A glutamate, one helical turn from an arginine, marked the site studied on the target, a DUF4276 family protein from a Verrucomicrobiota bacterium. A 94-residue minibinder was mutated against it in steps, each variant being compared with the incumbent, the best design so far. Nothing was measured experimentally, and all structures and outcomes are computed predictions.

Target sequence: MSLFVECKPDETLAFALGVPRNDIEHANDIGRVCKQLSKRENTIGMVDEDPGSAKPPYFNSFKEQSREHGIRVLLDSQKNNRMIVLSPRLEEWLVQTTKSAGLRMTEHGFNGENGSRLHAEINHRLGSLQRLVEGLLAAQSPRLLRLKLLLTKR

Starting binder: DEDDEDDEGLSEEERAEKRARLNGRLVREAMARIARVLPRNARQGSRSLFEVAAGGPNRDSPRHLRKLERLFARLDPSDAAFLRAMLRRIRARQ

In silico complex, binder last:
């Protein structure tokens, strides 16, 4: 089952959670994620909420099913496609998730715990992201485990 | 630094958050010991080995466990014993 993601950090996160790399398709942006899902059924996308940004037209076909742990789950019931939305964006979601698990991002290879600065650098810290996910799994973070469930089961 | 809370009356979400905070504390204590007893160039890999063993999807893989045992064999016995105890405590709460 294919999972369409926006960028390399999203791919790294999904892989670290146990999604087979062959199942992860890197679509580059939300527009391309939506384009791929609009042609498919029973398929999953993962994107940032990125409040205030315009959404592609197909995004309007989704209805919110749940919102917990900073994760919105949206469903297009006609195609049975799901969109997993990280709120407000991947980097800030990671900061919040790490803090709630009692861990420190600086102990996993990041220079700080500021989401805005992390946004600028995350593409060249993919190894650190892998290690952070390992730490969050060691802690059994409920926020991370929810994401893992959404991406690896159904 | 909160004392352990009585689980009576907590929702499942609250229990899961409490377990994560406790395990996070144990993980950080283990990472601090690794940083104190290993040279800088060995710290990152050893931390990753420990964290995967604590909760990773391949934590019971024979290859991973052999690497972890090689790490413990390099340490003074008291440090290895501490890390083994921390690993047991973390895994027991899962």
């Amino acid at each position: 089952m294919s999972l369409f993601v926006e960028c390399k950090p999203d791919e790294t996160l999904a892989f670290a959670l146990g999604v087979p790399r062959n199942d992860i398709e890197h679509a580059n942006d939300i527009g391309r994620v939506c384009k791929q899902l609009s042609k498919r059924e029973n398929t999953i996308g993962m994107v940032d909420e990125d409040p205030g940004s315009a959404k592609p037209p197909y995004f309007n076909s989704f209805k919110e099913q749940s919102r917990e742990h900073g994760i919105r789950v949206l469903l297009d019931s006609q195609k049975n496609n799901r969109m997993i939305v990280l709120s407000p964006r991947l980097e800030e979601w990671l900061v919040q998730t790490t803090k709630s698990a009692g861990l420190r991002m600086t102990e996993h290879g990041f220079n700080g715990e500021n989401g805005s600065r992390l946004h600028a650098e995350i593409n060249h810290r993919l190894g650190s992201l892998q290690r952070l996910v390992e730490g969050l799994l060691a802690a059994q973070s409920p926020r991370l485990l929810r994401l893992k469930l959404l991406l690896t089961k159904r | 630094d909160e004392d352990d809370e009585d689980d009576e009356g907590l929702s499942e979400e609250e229990r899961a958050e409490k377990r994560a905070r406790l395990n996070g504390r144990l993980v950080r204590e283990a990472m601090a010991r690794i940083a104190r007893v290993l040279p800088r160039n060995a710290r990152q890999g050893s931390r990753s080995l420990f964290e995967v063993a604590a909760g990773g999807p391949n934590r019971d893989s024979p290859r991973h466990l052999r690497k972890l045992e090689r790490l413990f064999a390099r340490l003074d016995p008291s440090d290895a014993a501490f890390l083994r105890a921390m690993l047991r405590r973390i895994r027991a709460r899962q």

The binder's first helix lay against target His69, Leu103, Ala139 and Pro142, and its second faced target His108, Arg131 and Glu134.

The first step combined Glu17Arg and Gln94Asn, and predicted recognition of the target was poorer. In the first helix, arginine only grazed target Pro142, against which the glutamate had packed, while the terminal asparagine still rested on target Gln140. The looser contact may explain the decline, but neither mutation was tested alone.

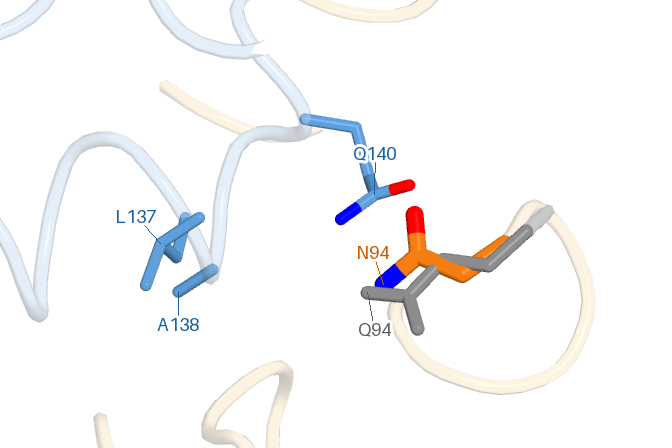
Gln94Asn beside target Leu137, Ala138 and Gln140, with the old side chain gray, the new one orange and target residues blue. In every panel, a dashed line is a polar contact in that particular model; some don't hold up in repeat predictions, and the text doesn't count them.

Ser46Glu, in the second helix, left the modelled stability of the complex about unchanged. Neither side chain made steady contact with the target, and contacts gained and lost elsewhere had little net effect. The starting design remained the incumbent.

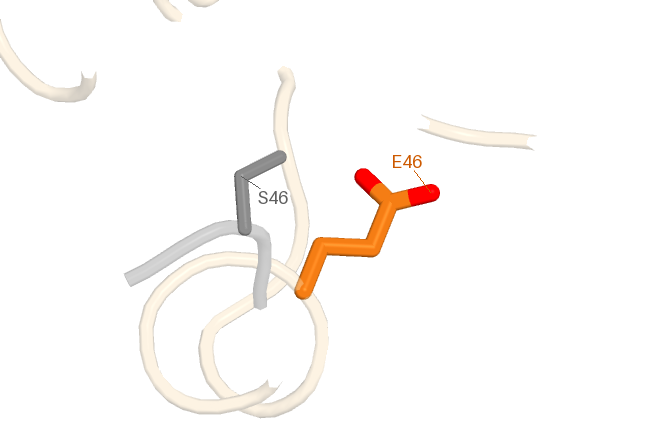
Ser46Glu, with no target residue near enough to be drawn.

Predicted binding after Arg19Ile and Ala20Val was far worse than that of the incumbent, and the variant could not be placed reliably on the target. Both original residues, in the first helix, had brushed target Ala139, and Ala20 also lay near target Ala101 and the Gln140 to Pro142 stretch. A branched valine may have crowded this space, although losing the arginine could also have mattered.

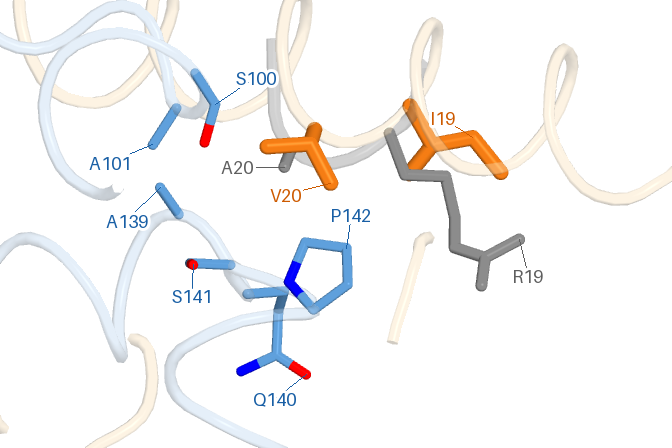
Arg19Ile and Ala20Val near target Ala101, Ala139, Gln140 and Pro142.

In the variant carrying Ala20Asn and Ala54Lys, predicted recognition was far poorer, and the pose was uncertain. Binder Ala54 had packed against target Ala138 from the second helix. Both mutations put larger, polar groups where methyl groups had approached the target, so either might have obstructed docking.

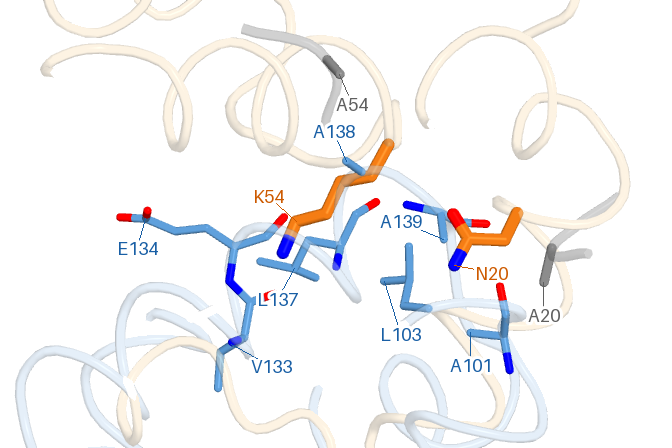
Ala20Asn and Ala54Lys, laid onto the earlier pose, near target Ala101, Ala138 and Ala139.

Glu17Asp with Arg28Lys was predicted to destabilize the complex. The shorter aspartate scarcely reached target Pro142. In the same helix, lysine kept the salt bridge to target Glu107 and gained a hydrogen bond to the backbone of target Gly102, but packing against target Arg104 was lost, as was that of binder Val27 on target Leu103. Preserving both charges was not enough, perhaps because the fit had loosened.

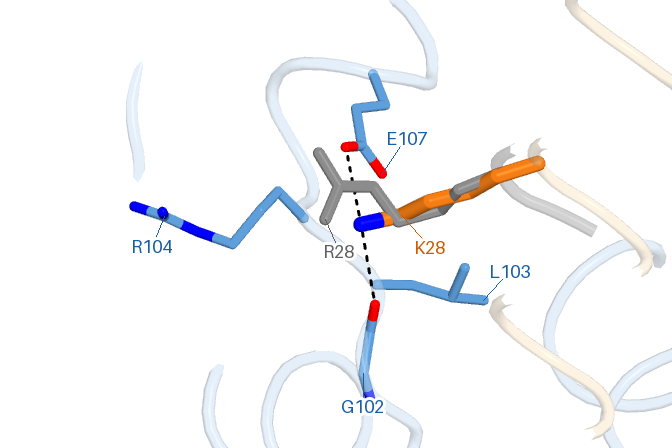
Arg28Lys with target Gly102, Leu103, Arg104 and Glu107.

With Ala20Glu and Gln94Tyr, computed binding fell far below that of the incumbent, and no dependable pose emerged. A charged side chain in the confined space at position 20 was a plausible cause, though the aromatic ring replacing glutamine beside target Gln140 could not be excluded.

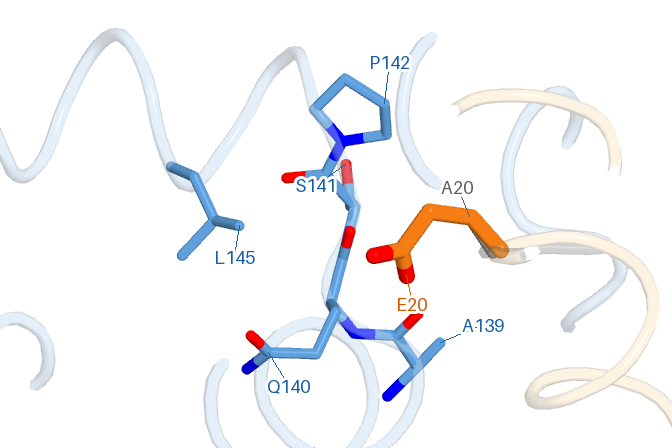
Ala20Glu, laid onto the earlier pose, near target Ala139, Gln140, Ser141 and Pro142.

In the Glu51Tyr variant, the target was predicted to be recognized less well. Tyrosine kept this second-helix position's hydrogen bond to target His108 and removed a negative charge from beside target Glu134. However, it no longer packed on target Ala138, and binder Ser48 and Val52 lost their contacts with Glu134, suggesting that the rigid ring disturbed its neighbours.

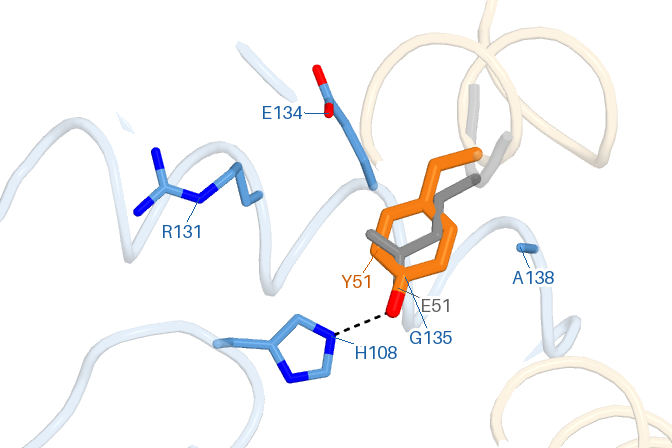
Glu51Tyr among target His108, Arg131, Glu134, Gly135 and Ala138.

Gln44Ser had little effect on the predicted stability of the complex and was not retained. The glutamine, in the second helix, had packed against and hydrogen-bonded to target Arg131, which serine hardly reached. That interaction therefore seemed dispensable.

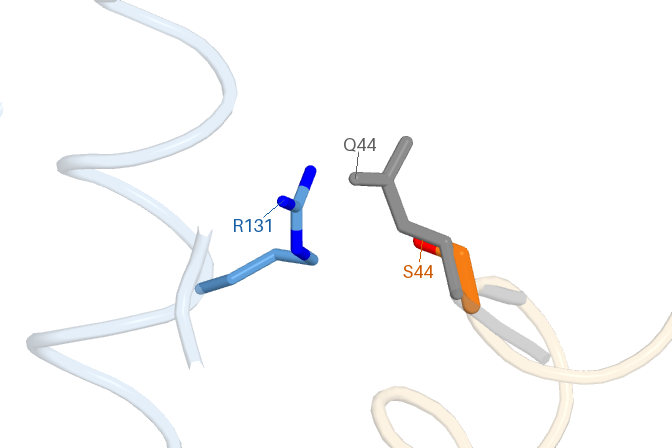
Gln44Ser beside target Arg131.

Predicted binding after Leu22Arg was better than that of the incumbent, and the variant took its place. Neither residue at this first-helix position touched the target consistently, so the contacts did not explain the gain. Arginine may simply have suited the binder's surface better than leucine.

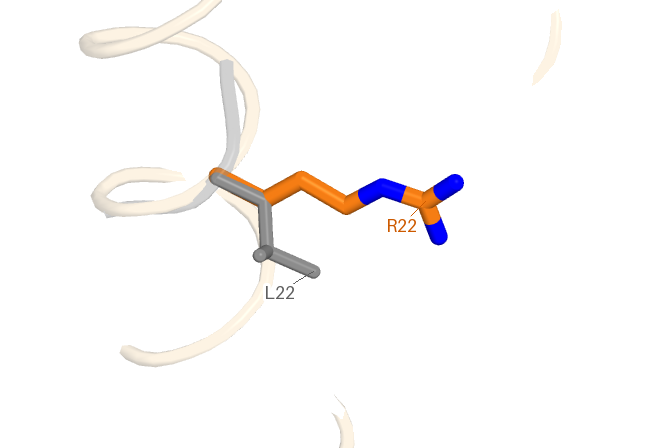
Leu22Arg, with no target residue within drawing range.

When Ala20Glu was paired with Asn23Asp, modelled recognition was far poorer, and the binder had no credible placement. Binder Asn23 had packed on target Ala139, so the pair brought acidic groups to a largely nonpolar patch, where shedding their water would probably have been costly. Every enlargement of Ala20 so far had accompanied a large decline, though always alongside another mutation.

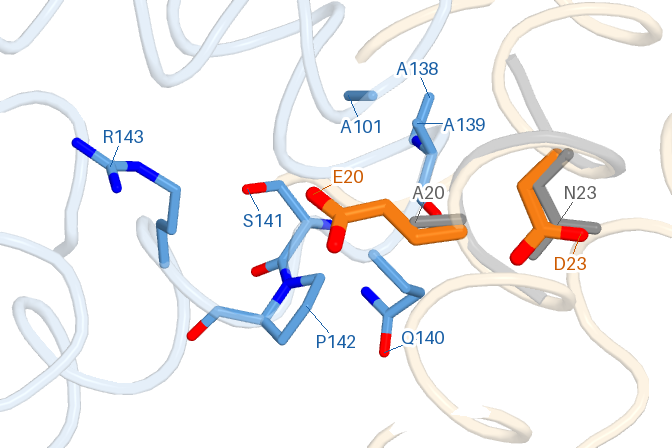
Ala20Glu and Asn23Asp, laid onto the earlier pose, near target Ala101, Ala139, Gln140 and Pro142.

Glu13Phe with Asn23Leu was predicted to stabilize the complex, and both were carried forward. Glutamate had packed only on target His69, whereas phenylalanine also covered target Pro142 and Arg143. Leucine kept the contact with target Ala139 and extended to Gln140, and binder Gln94 gained a hydrogen bond to the backbone of target Ala138. Burying more nonpolar surface along the first helix probably helped, although the share of each mutation was unknown.

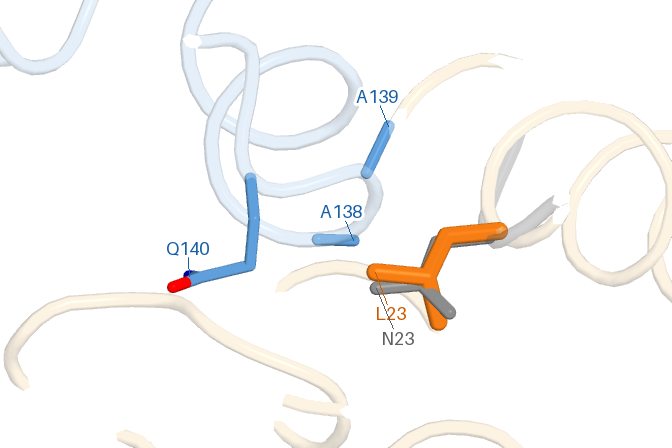
Asn23Leu against target Ala138, Ala139 and Gln140.

After Glu51Arg, binding was expected to exceed that of the incumbent, which this variant replaced. The glutamate had sat close to the like charge of target Glu134, and arginine formed a salt bridge there instead. It exchanged the hydrogen bond to target His108 for packing against that ring, and hydrogen-bonded to the backbone of target Arg131. These gains apparently outweighed the nearby positive charge of Arg131.

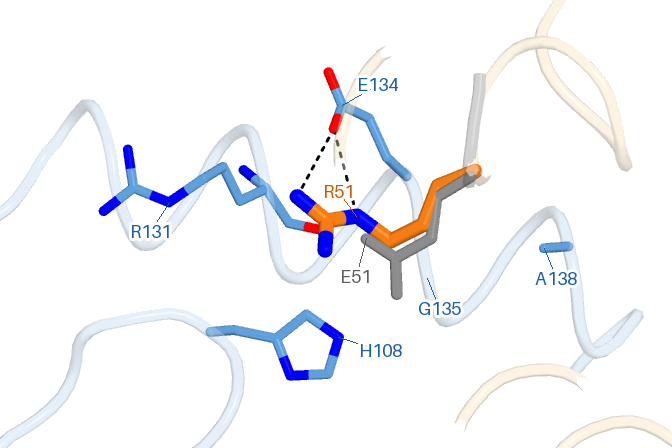
Glu51Arg among target His108, Arg131, Glu134 and Gly135.

In the Pro57Leu variant, predicted recognition was intact but no better, and the incumbent stood. Proline, in a binder loop, had just touched target Leu137, whereas leucine packed on target Leu17. This peripheral hydrophobic contact appeared to add little.

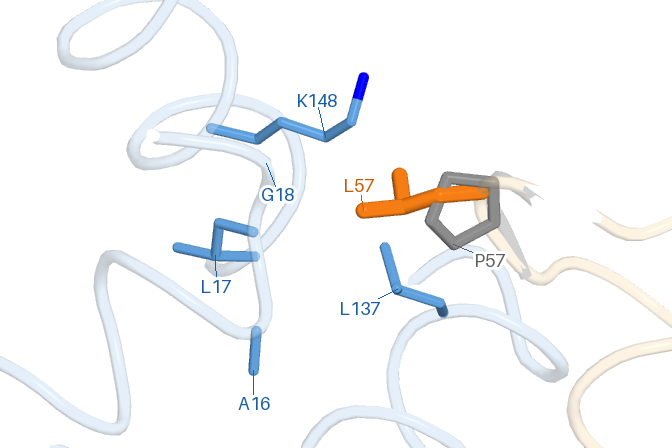
Pro57Leu near target Leu17, Gly18 and Leu137.

Arg47Trp left the complex about as stable in the model and was set aside. The arginine, in the second helix, had only skimmed target Glu107, and tryptophan found no steady partner, although binder Met31 now packed on Glu107. Position 47 seemed marginal to the interface.

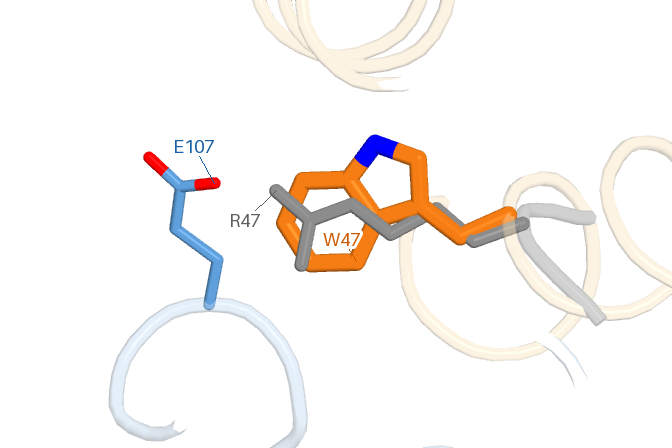
Arg47Trp near target Glu107.

Predicted binding after Arg51Gln was worse than that of the incumbent. Glutamine hydrogen-bonded to both target His108 and the backbone of Arg131, but could not form the salt bridge with Glu134, and binder Ala54 lost contact with target Ala138. The comparison suggested that neutral hydrogen bonds could not replace the charge pair.

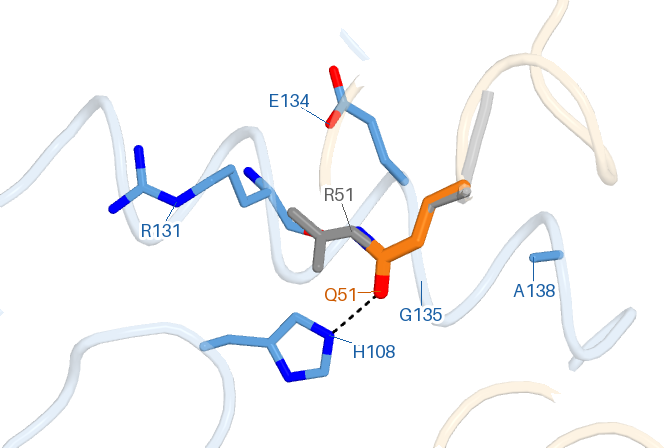
Arg51Gln among target His108, Arg131, Glu134 and Ala138.

With Gln44Val and Arg51Tyr together, computed recognition was far poorer. Valine packed on target Arg131 without the hydrogen bond. Tyrosine hydrogen-bonded to target His108 but gave up the salt bridge, and binder Val52 again lost contact with target Glu134. The earlier single mutations pointed to tyrosine as the likelier cause, although valine may have added to the loss.

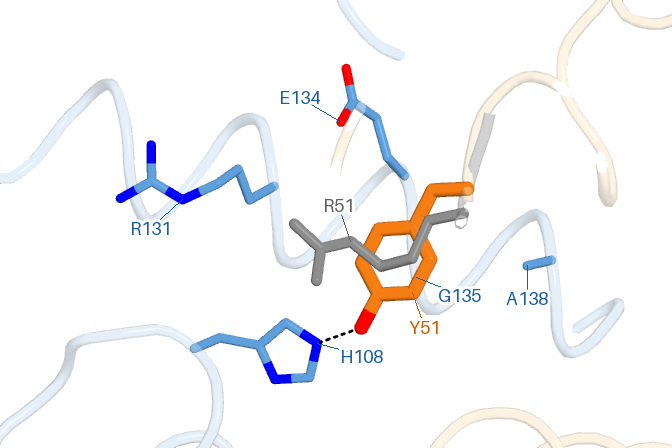
Arg51Tyr among target His108, Arg131, Glu134 and Gly135.

Glu17Tyr with Arg51Glu was predicted to destabilize the complex. Tyrosine hydrogen-bonded to target His69 and packed on Ser100, Pro142 and Arg143, but binder Phe13 lost its contacts with the latter two, as though the rings competed for one surface. Binder Arg21 also left target Ala101. Meanwhile, glutamate at position 51 restored the like-charge pairing with target Glu134, which probably contributed to the decline.

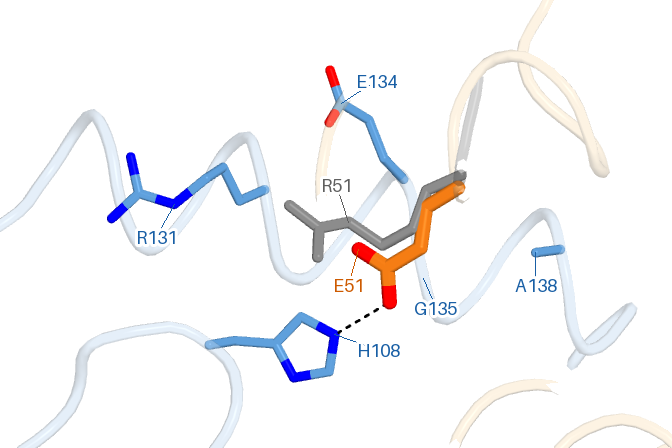
Arg51Glu among target His108, Arg131, Glu134 and Gly135.

The best design overall thus carried Glu13Phe, Leu22Arg, Asn23Leu and Glu51Arg. It was predicted to bind far better than the starting design, with a confidently modelled interface.

Final binder: DEDDEDDEGLSEFERAEKRARRLGRLVREAMARIARVLPRNARQGSRSLFRVAAGGPNRDSPRHLRKLERLFARLDPSDAAFLRAMLRRIRARQ

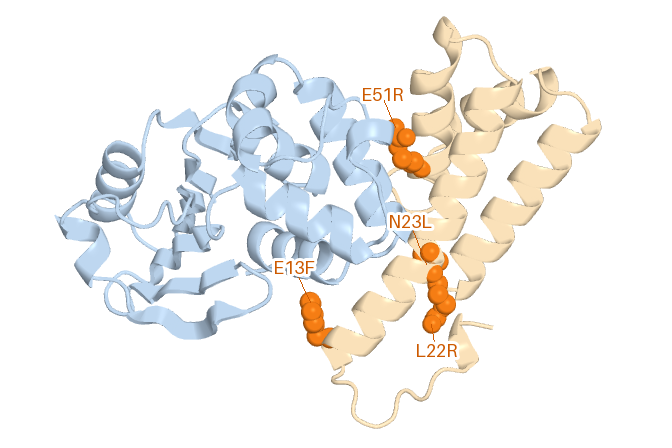
The final complex, with the target pale blue, the binder pale orange and side chains that differ from the start as orange spheres.

For this target, the predictions favored nonpolar packing along the binder's first helix and charge complementarity on its second. The clearest preference was for arginine at binder position 51, opposite target Glu134, over glutamate, glutamine or tyrosine. Phenylalanine at 13, covering target His69, Pro142 and Arg143, and leucine at 23, on target Ala139 and Gln140, were favored as a pair, and arginine at 22 was favored without evident contact. Binder Val27 on target Leu103 and Ala138, Arg28 paired with target Glu107, and Ser48 and Val52 against target Glu134 supported the interface, while positions 44, 46, 47 and 57 tolerated the single mutations tried. On the evidence of paired mutations only, the predictions also favored keeping Glu17 and the small alanines at 20 and 54, and avoiding bulk at position 20 or acidic side chains facing target Ala139.